A nanobody against a DUF2750 domain-containing protein

Target sequence: MKEQYLKNAEAFVGDVCDSLVLYGLFSEDNGWANCHAHDNSDAQAVYLFWSSEKLAKKLQNSEWADYKITAIELGVFLDSWLDGMQKQQVFAGLNWDENLYGLEIEAQVVKNSLLEKAQDISQNEAEELH

Starting nanobody sequence: EVQLVESGGGVVQPGGSLRLSCAASGSPLSRMWMTWYRQAAGIERELIATIISSGKQGYVDSVKGRFTISRDNSENTMYLQMNSLRAEDTGLYYCAAFERVGDTRSFYWGQGTLVTVSS

Co-folded model of the target and the binder:
């Protein structure tokens, strides 16, 4: 069970660095889909993100059925979202399943993981452009 | 200051093709992450494709396989090749760019170019 949640979070990092996009569920009335933290008493909320529309769509049969699947570019996520979430003690749920099971991950940990993967891509990019 | 100018929009039949251009000035494309957004009537502006400084491309699922983002660094221009167009692709297409240099983050928008897919 917890091993699968870790695999889901790892797939998010790999898939998003490959696709350069990620998804949330958005409502004009309520904003971005989030929930209370269960595993982290310091967390103000857990914001939910998926690496594909297909994965996000599984949650539309839940309390977020009226929310729209909305893409977020990786660069903006790294440079704006995760910094803001860290300052507000908002955690991330990455590729949670349709029953809302998954890891609650601190925003800085998510950012470090994504930057490490993206840094490998940037190093290859610099070599290829020269 | 970075300026972005879109062009190439127009009216096309379903199944047809268009190529959009986004000419950038003020900074090299090689330093920026460039993105195409679209806005259909009654819908908020939505990301559709992105290209980063390395040339790596990203797409949302709804356009994957139909749209191709590319760039020409010598012309400082980004492109969006749109194939197999559908009525739901109708909208105002914006290019956007962001650049991060140390602590400085800059975000720029073009004014948009209109794409109409109708018979």
């Amino acid at each position: 069970m917890k091993e699968q949640y870790l695999k889901n979070a790892e797939a998010f990092v790999g898939d998003v660095c490959d696709s350069l996009v990620l998804y949330g569920l958005f409502s004009e009335d309520n904003g971005w889909a989030n929930c209370h933290a269960h595993d982290n008493s310091d967390a103000q909320a857990v914001y939910l993100f998926w690496s594909s529309e297909k994965l996000a769509k599984k949650l539309q049969n839940s309390e977020w059925a009226d929310y729209k699947i909305t893409a977020i570019e990786l660069g903006v996520f790294l440079d704006s979202w995760l910094d803001g979430m860290q300052k507000q003690q908002v955690f991330a749920g990455l590729n949670w399943d349709e029953n809302l099971y998954g890891l609650e991950i601190e925003a800085q940990v998510v950012k470090n993981s994504l930057l490490e993967k993206a840094q490998d891509i940037s190093q290859n990019e610099a070599e290829e452009l020269h | 200051e970075v300026q972005l100018v879109e062009s190439g929009g127009g009216v096309v039949q379903p199944g047809g093709s268009l190529r959009l251009s986004c000419a950038a000035s003020g900074s090299p494309l090689s330093r920026m992450w460039m993105t195409w957004y679209r806005q259909a009537a009654g819908i908020e502006r939505e990301l559709i494709a992105t290209i980063i400084s390395s040339g790596k491309q990203g797409y949302v699922d709804s356009v994957k396989g139909r749209f191709t983002i590319s760039r020409d660094n010598s012309e400082n221009t980004m492109y969006l090749q749109m194939n197999s167009l559908r009525a739901e692709d109708t909208g105002l297409y914006y290019c956007a760019a962001f650049e991060r240099v140390g602590d400085t983050r800059s975000f720029y928008w073009g004014q948009g170019t209109l794409v109409t897919v109708s018979s």

The site combines a nonpolar patch with several acidic side chains. Binder Leu47, Thr50 and Ile52 cover the patch around target Leu20 and Val21, while binder Trp33, Phe98 and Phe107 lie along target Leu74 to Val76. Binder Lys56, Arg100 and Arg105 form salt bridges with target Asp18, Asp79 and Asp83, respectively.

The structures and binding effects described here are plausible, but they are predictions rather than measurements. Numbering is sequential along each chain and follows no antibody scheme. Each trial modifies the template, the best design so far.

Trial 1. With arginine in place of Ser54 and lysine in place of Tyr59, both in CDR2, computed binding goes down. Ser54 has no stable partner, and Tyr59 only grazes target Ser19, Val21 and Tyr23. The variant cannot be placed reliably, and these sparse contacts do not explain the loss.

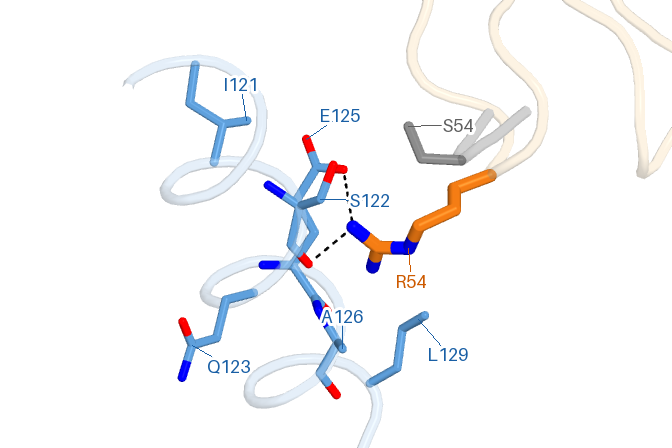
Arginine in place of Ser54, near target Ser122, Gln123 and Glu125, with the old side chain gray, the new one orange and target residues blue. Here and below, any dashes link polar atoms that lie close in one sampled model; the text counts only contacts that most of the models share.

Trial 2. Serine in place of Thr50, in CDR2, ranks lower. Threonine rests against target Leu20, whereas the variant has no dependable binding geometry. Serine keeps the hydroxyl but lacks the methyl group, which probably helps cover the nonpolar patch.

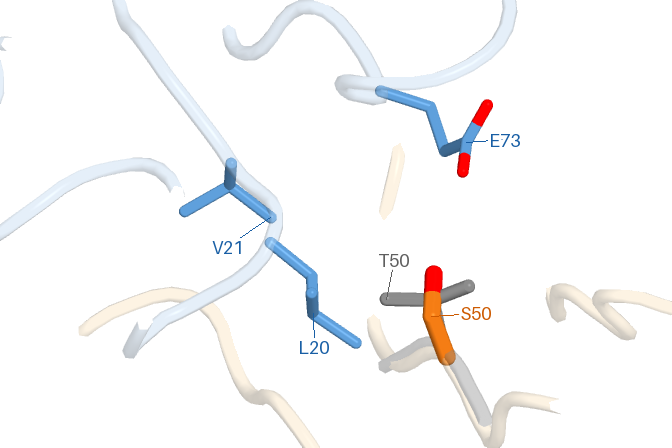
Serine in place of Thr50, with target Leu20, Val21 and Glu73.

Trial 3. Predicted affinity rises with arginine in place of Ser53, in CDR2. Serine has no regular contact, while arginine brushes target Ser122, Gln123 and Ala126. The nanobody shifts: its Trp33 reaches target Ile121, its Ile52 and Ser54 engage target Asp120, and its Val60 leaves target Tyr23. The gain may owe more to this repositioning than to arginine's own light contacts. This variant becomes the template.

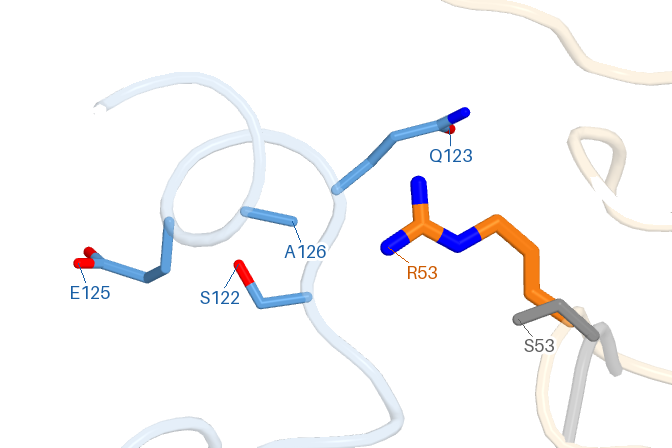
Arginine in place of Ser53, with target Ser122, Gln123, Glu125 and Ala126.

Trial 4. Serine in place of Phe98, in CDR3, leaves computed binding about level. The ring lies against target Asp79, and serine finds no partner. Other contacts rearrange, and a new salt bridge from binder Arg53 to target Glu127 may help offset the losses. The template keeps Phe98.

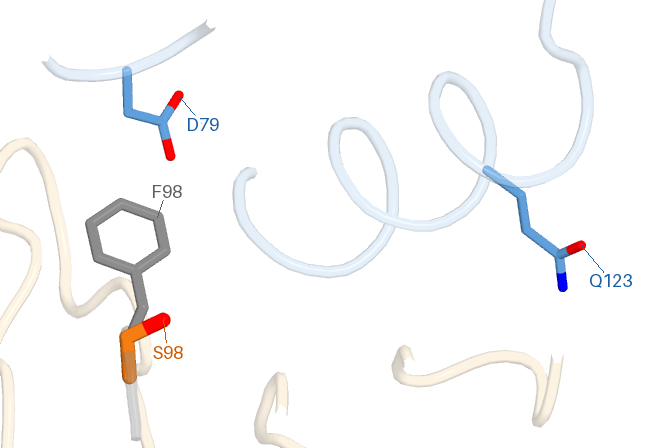
Serine in place of Phe98, with target Asp79 and Gln123.

Trial 5. CDR3 takes glycine in place of Arg100 and aspartate in place of Gly102, and predicted affinity falls sharply. In the template, Arg100 touches target Gln123 and Asn124 and pairs with Glu127, while Gly102 has no lasting contact. The variant's placement is uncertain. A more negative loop plausibly suits this acidic surface poorly, although the two changes cannot be separated.

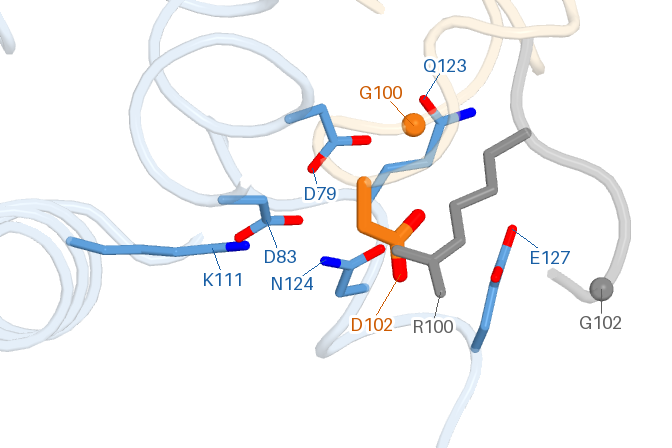
Glycine in place of Arg100 and aspartate in place of Gly102, overlaid on the template's pose, with target Asp79, Asn124 and Glu127.

Trial 6. Tyrosine in place of Arg31, in CDR1, ranks about the same. Arginine only skims target Gln123, and tyrosine makes no persistent contact, suggesting a peripheral position in this template. Arg31 stays.

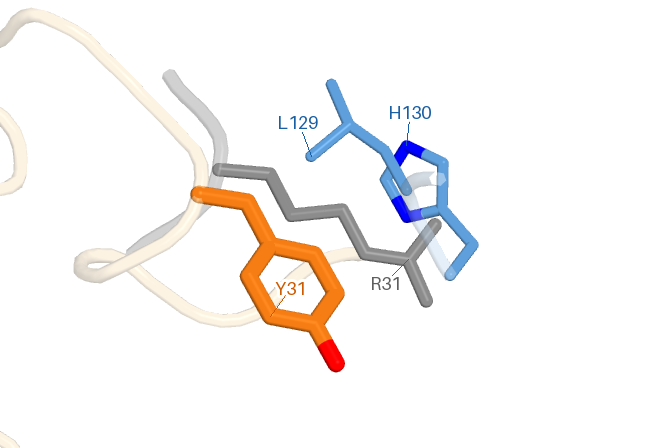
Tyrosine in place of Arg31, with target Leu129 and His130.

Trial 7. With valine in place of Lys56 in CDR2 and serine in place of Arg105 in CDR3, computed binding goes down steeply. Lys56 hydrogen-bonds to the backbone of target Cys17. Arg105 does likewise at target Asp79 and forms a salt bridge with Asp83. Short, neutral replacements probably cannot reproduce these links, and no reliable complex emerges. Each change's share is unknown.

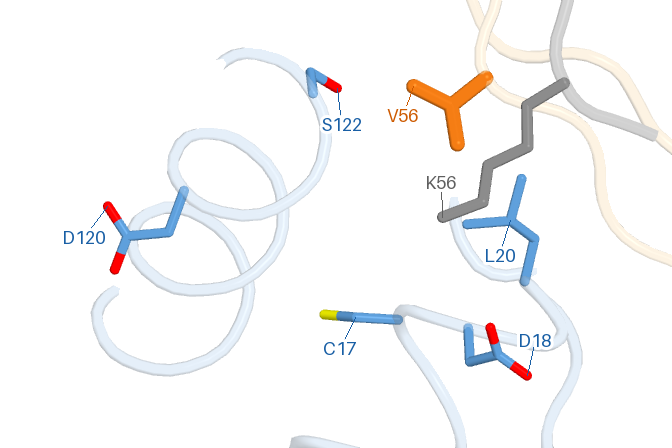
Valine in place of Lys56, with target Cys17, Asp18, Leu20 and Asp120.

Trial 8. Leucine in place of Lys56, on its own, ranks far lower. Besides its hydrogen bond, lysine lies against target Asp18 and Leu20, while the variant has no well-defined placement. Leucine offers hydrocarbon bulk but neither charge nor a side-chain donor, so the lysine's amino group appears important.

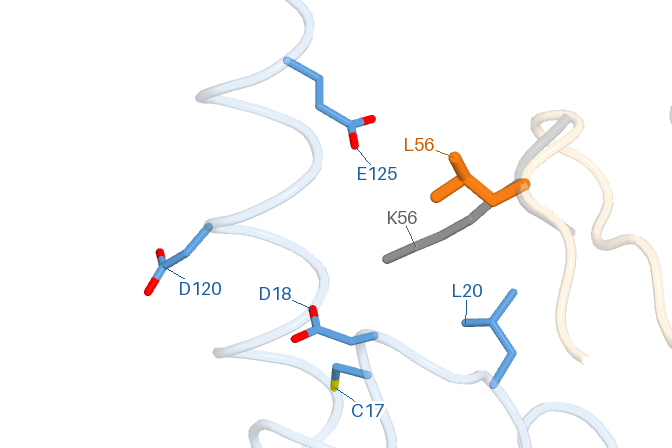
Leucine in place of Lys56, with target Cys17, Asp18, Leu20 and Asp120.

Trial 9. With leucine in place of Arg53, predicted affinity falls heavily. Arginine's glancing contacts with target Ser122, Gln123 and Ala126 hardly account for so large an effect, and leucine's contacts cannot be assigned. Positive charge near the target's acidic C-terminal stretch may matter.

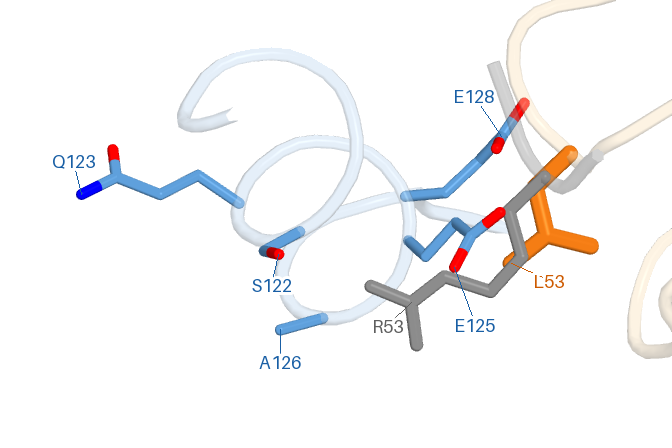
Leucine in place of Arg53, with target Ser122, Gln123, Glu125 and Glu128.

Trial 10. Aspartate in place of Ser54, together with tyrosine in place of Phe107 in CDR3, ranks much lower. Ser54 hydrogen-bonds to target Asp120, which another carboxylate would probably repel. Phe107 sits on target Val76, where an added hydroxyl may fit poorly. Either change could be responsible, and the variant's geometry is unresolved.

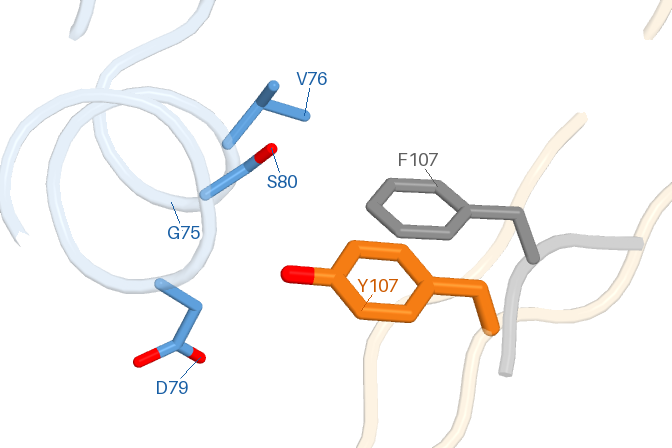
Tyrosine in place of Phe107, with target Gly75, Val76, Asp79 and Ser80.

Trial 11. Given serine in place of Tyr59 in CDR2 and arginine in place of Glu99 in CDR3, computed binding goes up strongly. Serine, like tyrosine, only grazes target Ser19 and Val21. Glu99 has no stable partner, but Arg99 forms a salt bridge with target Glu125, whose backbone also hydrogen-bonds to that of binder Arg100. Binder Arg105 loses its polar links to target Asp79 and Asp83. The charge reversal is chemically well suited to the site, but neither change is tested alone. Both enter the template.

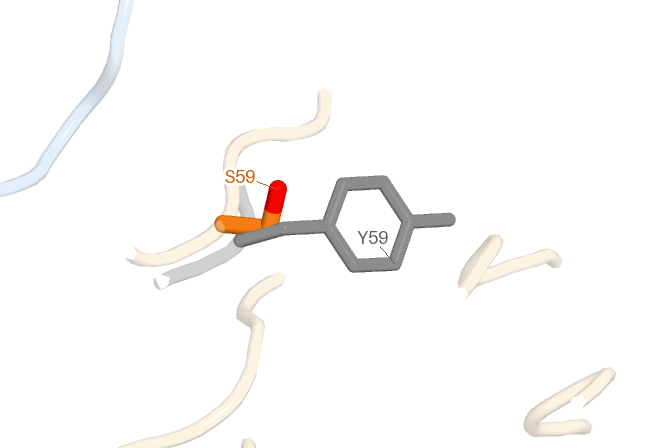
Serine in place of Tyr59, with no target residue near enough to be drawn.

Trial 12. Arginine in place of Gly58, in CDR2, makes predicted affinity fall sharply. Glycine lies just within reach of target Ser19 and Leu20, and the variant has no trustworthy fit. There is probably too little room for a long, charged side chain beside the nonpolar patch.

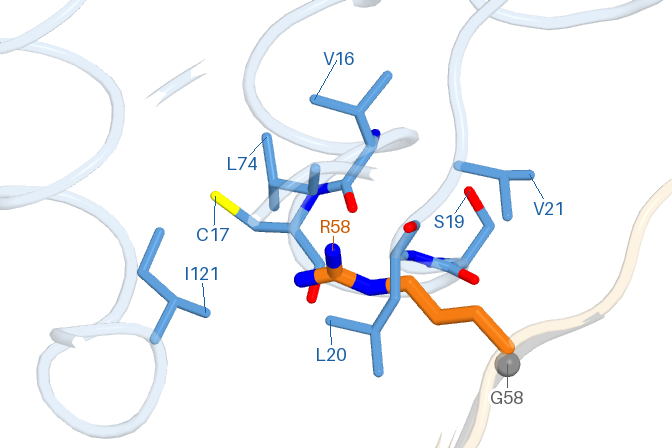
Arginine in place of Gly58, overlaid on the template's pose, with target Ser19, Leu20 and Val21.

Trial 13. The variant with serine in place of Arg53 and histidine in place of Arg100 ranks far lower. In the current template, Arg53 pairs with target Glu128 and hydrogen-bonds to the backbone of target Ser122, while Arg100 pairs with target Asp79. The new contacts are uncertain, but removing both positive charges plausibly costs these salt bridges.

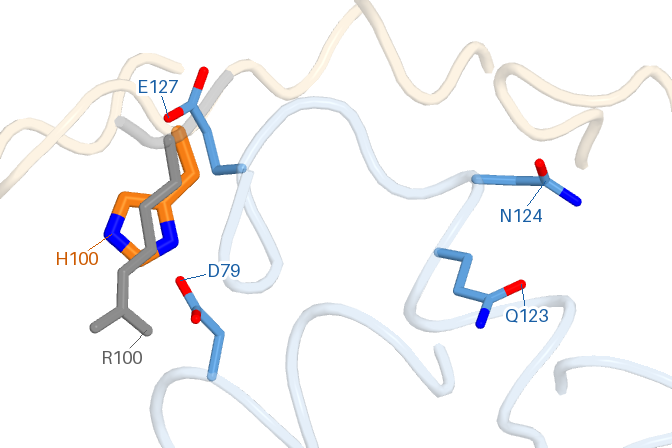
Histidine in place of Arg100, with target Asp79, Gln123, Asn124 and Glu127.

Trial 14. With glycine in place of Phe98, computed binding goes down markedly. The ring now meets target Asp79 and Gln123, and glycine reaches neither. Binder Arg53 and Lys56 also lose salt bridges. Since serine is tolerated in trial 4, either the ring matters more in this template or glycine makes the base of CDR3 too flexible, though both remain conjectures.

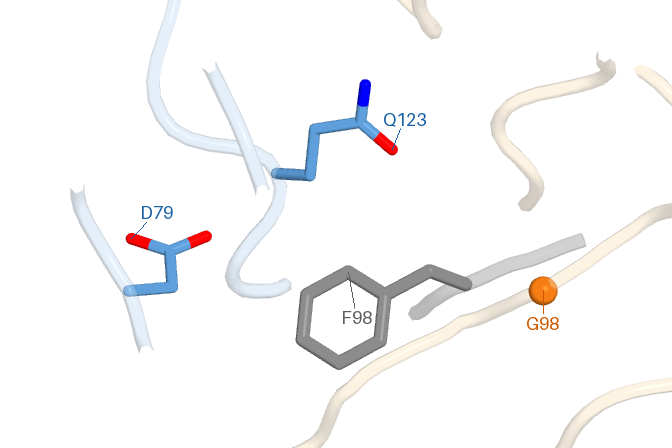
Glycine in place of Phe98, with target Asp79 and Gln123.

Trial 15. With leucine in place of Trp33, in CDR1, predicted affinity rises. Leucine keeps tryptophan's contacts with target Glu73, Gly75 and Gln123 but gives up Ile121. Target Glu73 gains packing from binder Thr35 and a hydrogen bond from binder Tyr37, while binder Thr50 loses contacts. The smaller side chain may let its neighbors settle around the glutamate. The change is kept.

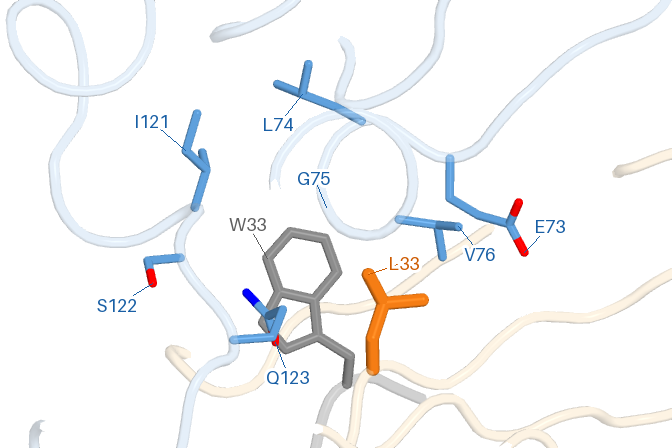
Leucine in place of Trp33, with target Glu73, Gly75, Ile121 and Gln123.

The best design is that of trial 15, which carries Leu33, Arg53, Ser59 and Arg99 and ranks far higher than the start.

Final sequence: EVQLVESGGGVVQPGGSLRLSCAASGSPLSRMLMTWYRQAAGIERELIATIIRSGKQGSVDSVKGRFTISRDNSENTMYLQMNSLRAEDTGLYYCAAFRRVGDTRSFYWGQGTLVTVSS

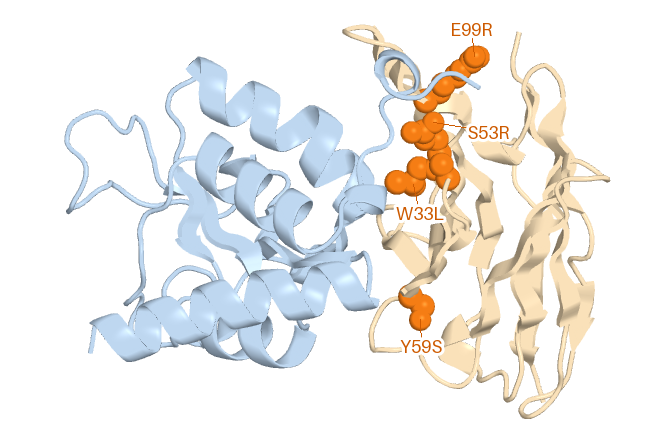
The final complex, with the target pale blue, the binder pale orange and side chains that differ from the start as orange spheres.

The predictions favor a binder that meets this target's acidic residues with long, positive side chains. In the final model, binder Arg53 pairs with target Glu128, Lys56 with Asp120, Arg31 and Arg99 with Glu125, Arg100 with Asp79 and Asp83, and Arg105 with Asp83. Single changes support Arg53 and Lys56 most directly.

They also favor nonpolar packing, with binder Leu47 on target Val21, Ile52 on Leu20, Phe98 and Phe107 on Val76, and leucine rather than tryptophan at binder position 33. Neutral hydroxyls serve the nearby carboxylates: binder Thr35 and Tyr37 at target Glu73, and binder Ser54 at target Asp120. The binder changes to avoid are leucine at 53 or 56, arginine at 58, glycine at 98 and, at least in the starting design, serine at 50. Charge at 54 and loss of Arg100 also look unfavorable, although that evidence comes only from paired changes.